# Side-chain chemistry at a binder's interface with a gp6-like connector protein

A surface that mixes hydrocarbon with charge poses a double problem: a binder must cover the nonpolar groups without stripping water from charged groups it cannot pair. The phage gp6-like head-tail connector protein from Parvularculaceae presents such a surface, built from helices, a strand and loops, with aliphatic and aromatic side chains lying among arginines and glutamates.

Target sequence: MSLELIIPPAEEPVSLDEAKAHLRVTHGEEDGLIAVYLMAARRAIETRAGLAVLAQTWRLALDRPPGAPFALPRGPVSAVAAVEIAMRDGSASPVSPDLYDVETGLGARLAPRGPWPHTDRLIGGVRIEFAAGWPDADAVPEEIKHAIRLLAAHFYEHREAVATERVAALPQAVEALVAPYRGARL

Starting design, a 94-residue minibinder: RKNIEKLFEEFLEKVKKLFKKYEEENPEIKELYKEIVEAIKEAKEKKDLEKFVKKLQKIFEKYKKILEGEKYFFSQLSVAFEDFLLKALEELLR

Backbone model:
């Protein structure tokens, strides 16, 4: 089982202006760097919480056709865009939507409805492309946006390289804001 | 700092792999590749992540038309860059 981001979100859930206001930065000289910190903070939170915060496309690869319902690894899922059977010769063919059911949302699952076409691959024989993420920044839960702001500020305040003592974990406040979303997926 | 150098090496290898798939289809991508590789090598030696980020952002702006025309390729390159940056920031804060 492997997971690959195919289409990243078109924007960040926390805008550059919002981040600069939070940081009390009034000049534009660090705009590019702060934008990177926002992206990194969003990505870190998505990984820790099993989320896709704004609309983005993922590909899940399974070795074989599933025999039972299984959880999609990122949420909230809005749609399964495609399911394909991959063959050793590099070809792929679609699995009809009639052959599976999808439960969308944060706890999204995909369930096979009958036997799927066979693959001659031992590994990565099934590809599932799915869309996940809230539709826009206003729809994102405020606690997630606040976690992003806090973590981006953390990166900004510690942006210089230091060879000595380092903080290895997310700030405790960030962990508290995202913890309910990890539990919802377990 | 040795972990940061390894992250730059891993990013360079990912970039080489991505461009190998697309180099023959668009000659201007070859020039983009050279600028990115040179930026990575310079940043690895100087160990200046902030300057590297600014340089890459300027390169992406310079080649904006090509990147907008190659959406899947640009998405893959963007993901590779984001993965590198996240790991590099985590290492600096360890």
């Amino acid at each position: 089982m492997s997971l690959e981001l195919i289409i990243p979100p078109a924007e960040e859930p926390v805008s550059l202006d919002e981040a600069k206001a939070h940081l009390r930065v009034t000049h534009g000289e660090e705009d590019g760097l702060i934008a990177v910190y926002l992206m990194a903070a969003r990505r870190a939170i998505e990984t820790r919480a099993g989320l896709a915060v704004l609309a983005q496309t993922w590909r899940l690869a399974l070795d074989r056709p599933p025999g039972a319902p299984f959880a999609l690894p990122r949420g909230p899922v809005s749609a399964v865009a495609a399911v394909e059977i991959a063959m050793r010769d590099g070809s792929a063919s679609p699995v009809s939507p009639d052959l599976y059911d999808v439960e969308t949302g944060l706890g999204a699952r995909l369930a096979p409805r009958g036997p799927w076409p066979h693959t001659d691959r031992l590994i990565g024989g099934v590809r599932i492309e799915f869309a996940a993420g809230w539709p826009d920044a206003d729809a994102v839960p405020e606690e997630i946006k606040h976690a992003i702001r806090l973590l981006a500020a953390h990166f900004y305040e510690h942006r210089e390289a230091v060879a000595t003592e380092r903080v290895a974990a997310l700030p405790q406040a960030v962990e508290a804001l995202v913890a309910p979303y990890r539990g919802a997926r377990l | 700092r040795k972990n940061i150098e390894k992250l730059f090496e891993e990013f360079l290898e990912k970039v080489k792999k991505l461009f190998k798939k697309y180099e023959e289809e668009n000659p201007e991508i070859k020039e983009l590749y050279k600028e990115i590789v040179e930026a990575i090598k310079e940043a690895k030696e100087k160990k200046d992540l902030e300057k590297f980020v600014k340089k890459l952002q300027k390169i992406f702006e310079k080649y904006k038309k090509i990147l907008e025309g190659e959406k899947y390729f640009f998405s893959q390159l963007s993901v590779a860059f984001e993965d590198f940056l996240l790991k590099a920031l985590e290492e600096l804060l360890r």

All structures here are computed, and the changes in binding are estimates drawn from them that no experiment has tested. Each variant is compared with its parent, the best design up to that point. Mutations are always in the binder, and residues of the target are identified as such.

## The end of helix 4

L92M replaces a leucine of helix 4 that only grazes target A161. Affinity is expected to stay about the same. The methionine finds no steady contact, which suggests that this position contributes little, and the starting design remains the parent.

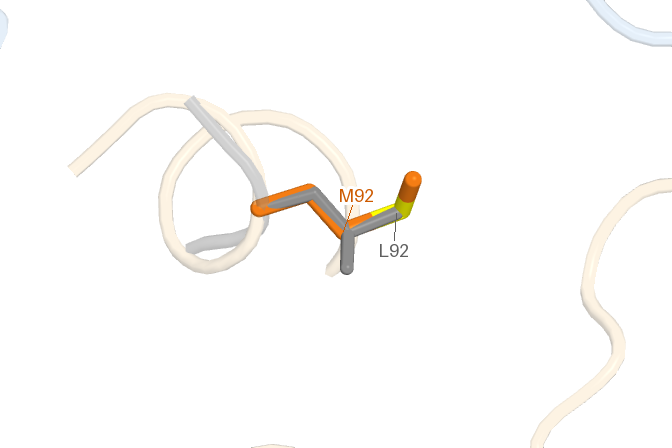
L92M, with the old binder laid onto the new pose and the old side chain gray, the new one orange and the target's color blue, although no target residue is close enough to be drawn. In every panel, a dashed line is a polar contact in that particular model; only those that persist from model to model count as bonds in the text.

L92D and R94D make the same region acidic, replacing that leucine and a terminal arginine that brushes target T164, E165, R166 and A168. Again no appreciable change in affinity is expected. Both aspartates merely skim target R166, apparently too loosely for the opposite charges to matter, and neither is retained.

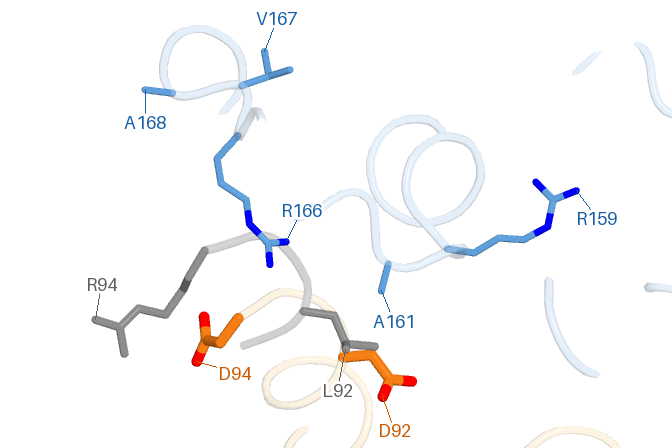
L92D and R94D with target R159, A161, R166, V167 and A168.

## Helix 3 and the middle of helix 4

In helix 3, E50 rests on target L33 near the like charge of target E30, while V53 packs against target V36. Replacing them together, as E50W and V53F, is expected to reduce affinity. The variant has no reliably modeled pose and is dropped. Two aromatic rings may be too bulky here, though their effects cannot be separated.

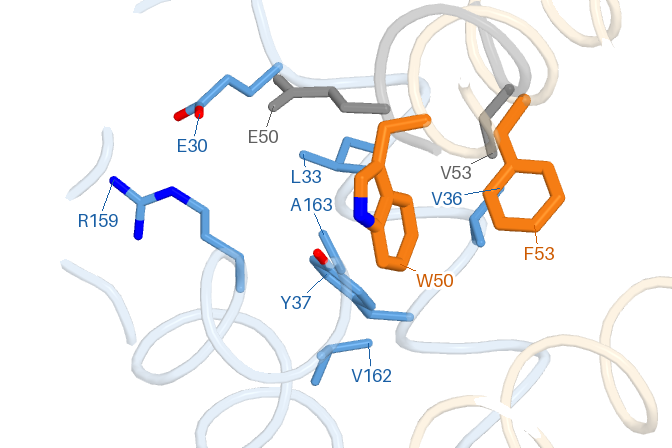
E50W and V53F with target residues including E30, L33, V36 and Y37.

Q57F and E82L exchange polar side chains for hydrophobic ones. Q57, in helix 3, hydrogen-bonds to the backbone of target G32; E82, in helix 4, lies against target M39 and forms salt bridges with target R42 and R43. The pair is expected to reduce affinity and is discarded. No dependable pose emerges, but neither replacement can make the original polar bonds, a plausible source of the loss.

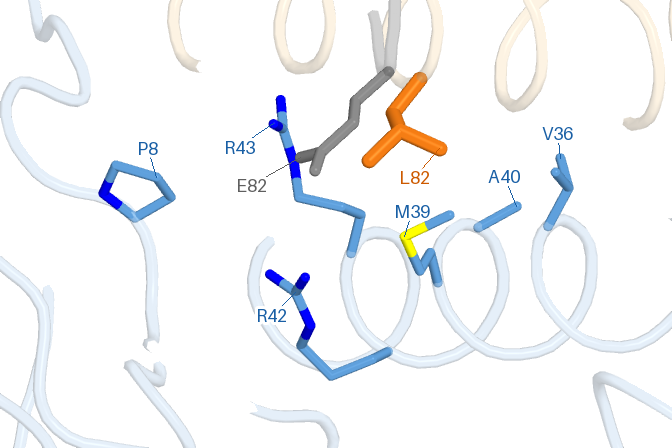
E82L with target residues including M39, R42 and R43.

L85M alters a helix 4 leucine that sits on target V36 and M39. This single mutation is expected to enhance affinity greatly, and the variant becomes the parent. Methionine keeps the same partners, while binder F81 now reaches target V36 and binder L93 reaches target V167. Its flexible, unbranched chain probably lets the helix settle more closely against the target.

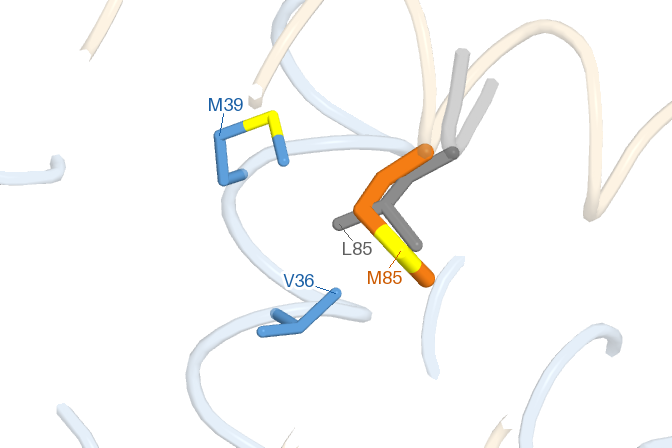
L85M with target V36 and M39.

The next variant combines D83E, which lengthens an aspartate salt-bridged to target R43, with M85L, which returns leucine to target V36 and M39. A large reduction in affinity is expected, so the parent stands. L85 keeps those partners, but E83 scarcely reaches the arginine, and helix 3 rearranges its contacts, losing the bond from Q57 to target G32. Giving up methionine could explain much of the decline, leaving the cost of D83E uncertain.

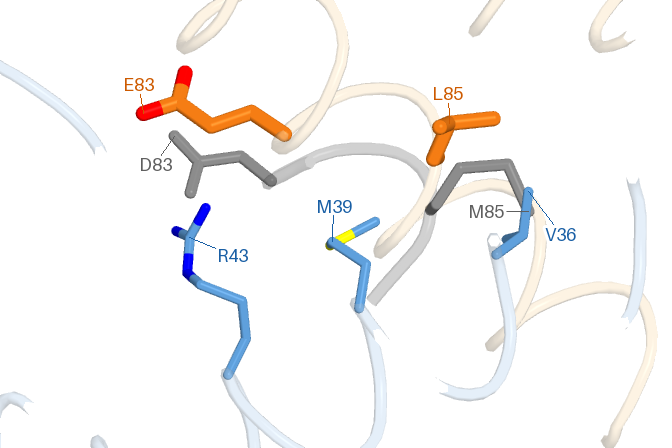
D83E and M85L with target V36, M39 and R43.

## The flanks of the interface

S78K and L93Q lie far apart on helix 4. S78 makes only glancing contact with target P8, whereas L93 packs against target H154, F155 and V167. Together the mutations are expected to enhance affinity, and both pass into the new parent. K78 lies against the proline, and Q93 stays on target H154 and F155 while hydrogen-bonding to the histidine. Long side chains with polar tips may suit these margins by packing while remaining partly solvated, although neither mutation can be credited alone.

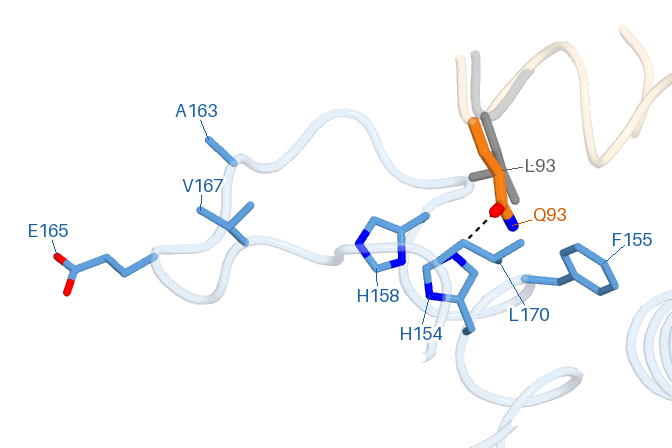
L93Q with target residues including H154, F155 and V167.

E5R changes a helix 1 residue with no steady target contact, and the accompanying E50N removes the charge beside target L33 and E30. This variant is expected to reduce affinity and is set aside. R5 makes no lasting contact either, while N50 keeps target L33 and hydrogen-bonds to target Y37 and the backbone of target R159. These seemingly favorable contacts do not explain the result.

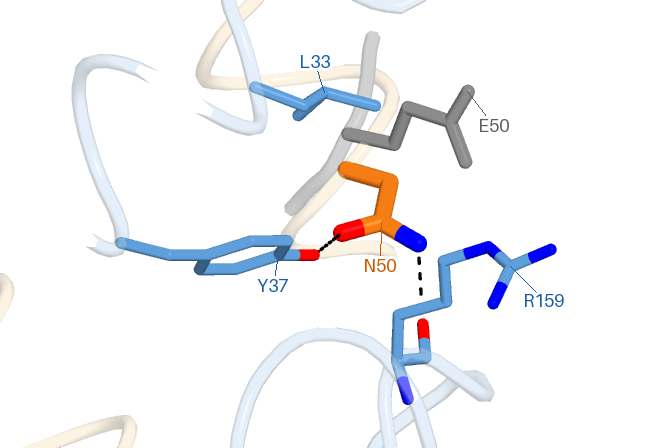
E50N with target L33, Y37 and R159.

V79K puts lysine in place of a helix 4 valine nestled against target L5 and P8. Affinity is expected to fall sharply, and the valine stays. The complex cannot be modeled with confidence; a long, charged side chain is presumably ill suited to this nonpolar patch.

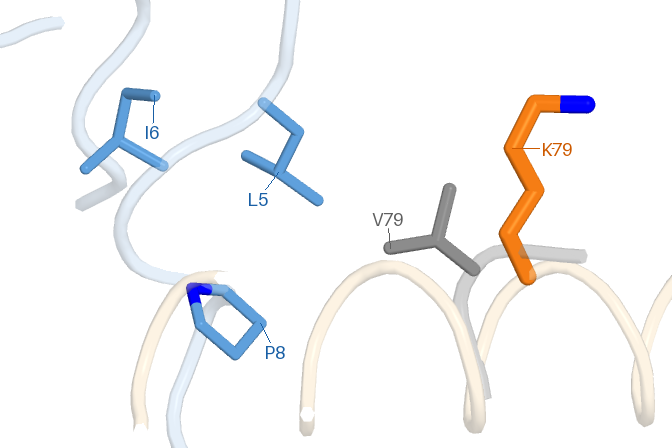
V79K with target L5, I6 and P8.

V79R places arginine at the same patch, and its companion Q57S shortens the glutamine bonded to target G32. This combination is also expected to reduce affinity substantially and is not kept. S57 hardly touches target G32, and R79 only brushes target P8. Binder Q76 loses its hydrogen bond to the backbone of target I6, and binder K78 leaves the proline. Together with V79K, this suggests that position 79 tolerates long cationic side chains poorly, though Q57S may add to the loss.

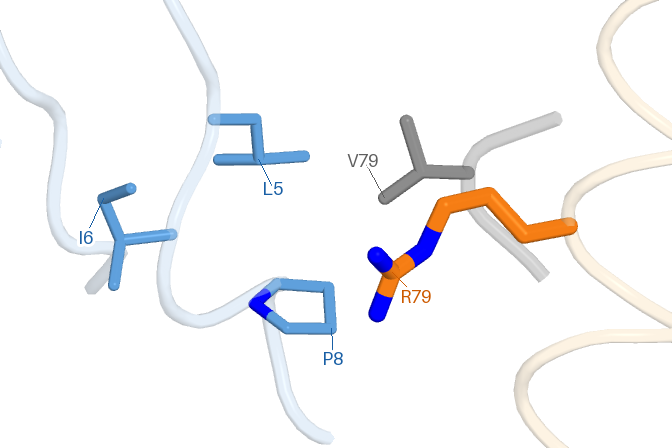
V79R with target L5, I6 and P8.

E50N is next paired with L92M. In the parent, E50 lies on target L33 near target E30, and L92 has no steady partner. The expected effect is reduced affinity, so the parent is unchanged. N50 packs on target L33 without hydrogen bonds, and M92 grazes target R159 and A161. Since L92M alone was neutral in the starting design, the asparagine may be responsible, but the parent has changed since that comparison.

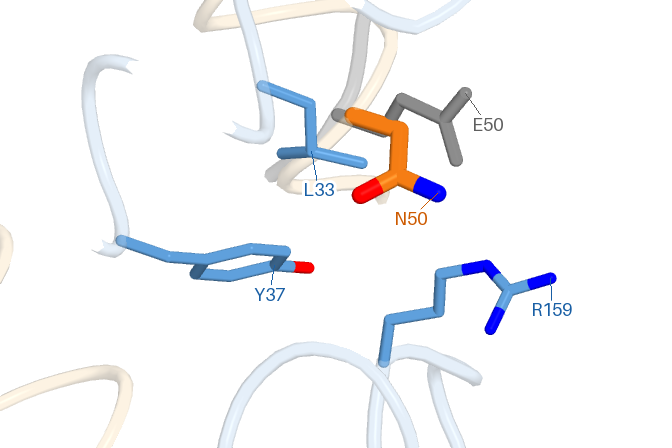
E50N with target L33, Y37 and R159.

K64R affects a helix 3 lysine without steady target contact, while S75G removes a helix 4 side chain that lightly touches target I6, I7 and P8. The pair is expected to reduce affinity and is not carried forward. R64 finds no partner, and G75 remains marginal. Binder V53 gains target G32 and binder Y72 gains target I6, while binder L86 loses target A44. These exchanges offer no clear explanation.

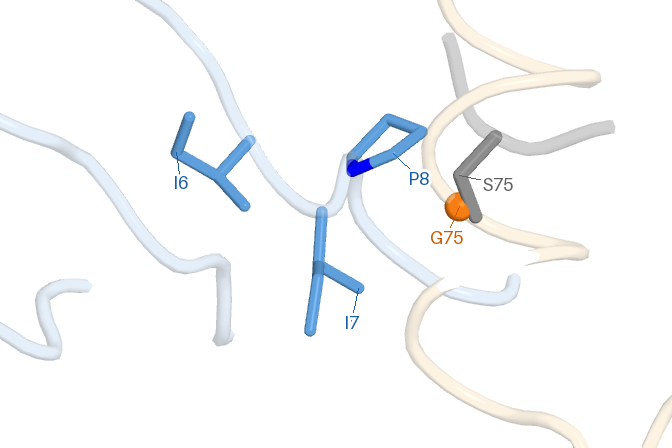
S75G with target I6, I7 and P8.

## The leucines of helix 4 and position 50

L86D and L89W replace neighboring leucines on one face of helix 4. L86 packs against target R43 and A44, and L89 against target Y37 and F155. The mutations are expected to reduce affinity severely and are abandoned. No convincing pose is obtained; burial of a carboxylate, crowding by tryptophan, or both could be responsible.

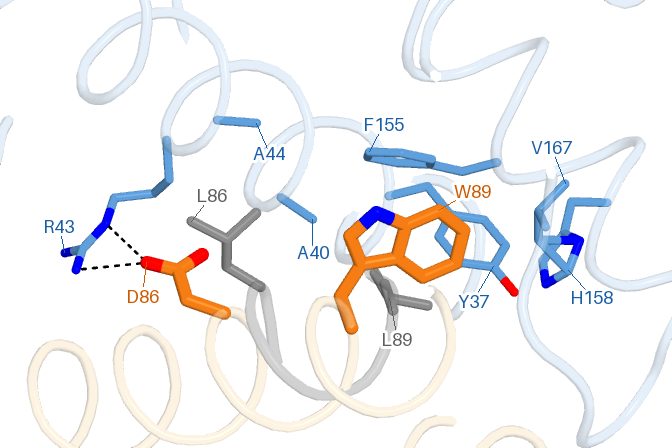
L86D and L89W with target residues including Y37, R43, A44 and F155.

E50K reverses the charge beside target L33 and E30, and L86E puts glutamate in place of the leucine on target R43 and A44. Here too a large reduction in affinity is expected, and the parent is retained. K50 still touches target L33 but approaches the like charge of target R159. E86 forms a salt bridge with target R43 and a hydrogen bond to target T47, yet loses target A44. Such bonds may not repay the cost of desolvating an acid, consistent with the L86D variant, although neither variant isolates position 86.

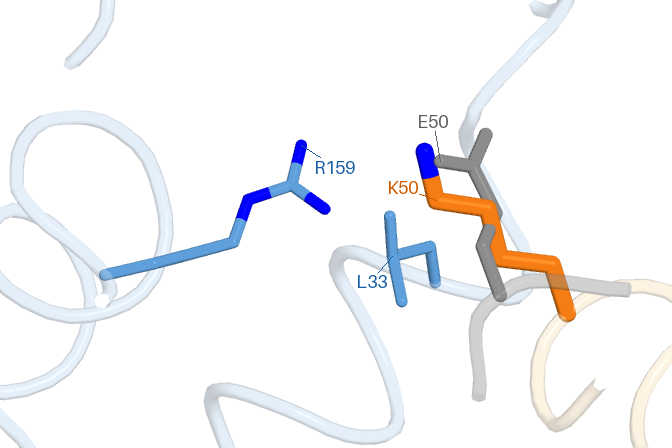
E50K with target L33 and R159.

E50N and S75G are then combined, replacing the glutamate near target L33 and E30 and the serine that skims target I6, I7 and P8. This variant is expected to enhance affinity and becomes the parent. The pose shifts: N50 packs against target E30 and L33 and hydrogen-bonds to the backbone of target E29, G32 and L33. Binder L49 gains target L33, and binder V53 and K54 settle on target G32, which Q57 leaves. G75 still makes only light contact. Each mutation fared poorly with other partners, so the benefit may depend on the combination and its altered pose.

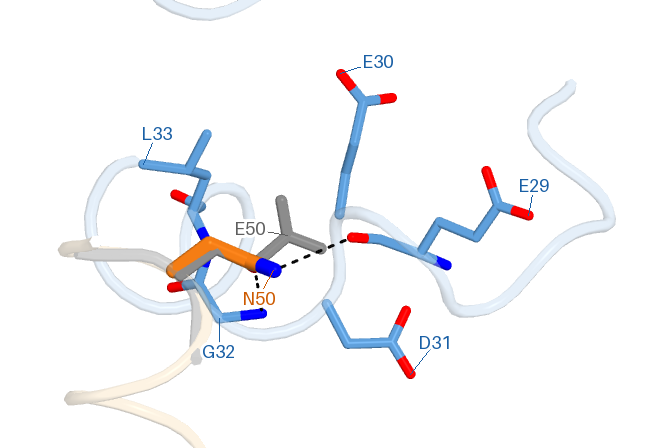
E50N, with the old binder laid onto the new pose, beside target E29, E30, D31, G32 and L33.

## The interface as a whole

The best design overall carries E50N, S75G, S78K, L85M and L93Q. Its interface is modeled with confidence, and its affinity is expected to be far higher than that of the starting design.

Final design: RKNIEKLFEEFLEKVKKLFKKYEEENPEIKELYKEIVEAIKEAKEKKDLNKFVKKLQKIFEKYKKILEGEKYFFGQLKVAFEDFMLKALEELQR

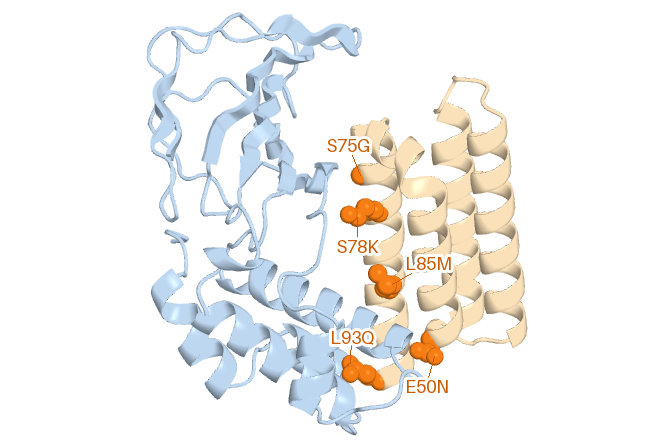
The whole final complex, with the target pale blue, the binder pale orange and the side chains that differ from the start shown as orange spheres.

The predictions favor a nonpolar face on helix 4: compact V79 on target L5 and P8, flexible M85 on target V36 and M39, L86 on target M39, A40 and R43, and L89 on target V36, Y37 and F155. Methionine at 85 is the only gain traced to a single mutation. Alongside this face, the models support keeping the acids E82, paired with target R42 and R43, and D83, paired with target R43.

At the margins, the predictions favor polar groups. Binder Q76 and K78 bond to the backbone of target I6 and P9, respectively, and Q93 now rests on target A163. In helix 3, L49 and V53 cover target L33 and V36, while neutral N50 bonds to the target backbone, an arrangement favored only in company with G75. Positions 92 and 94 appear to offer little.

The predictions argue against long positive side chains at 79 and, less directly because the mutations came in pairs, against acids at 86, large aromatics at 50, 53 and 89, lysine at 50, and removal of the charge at 82.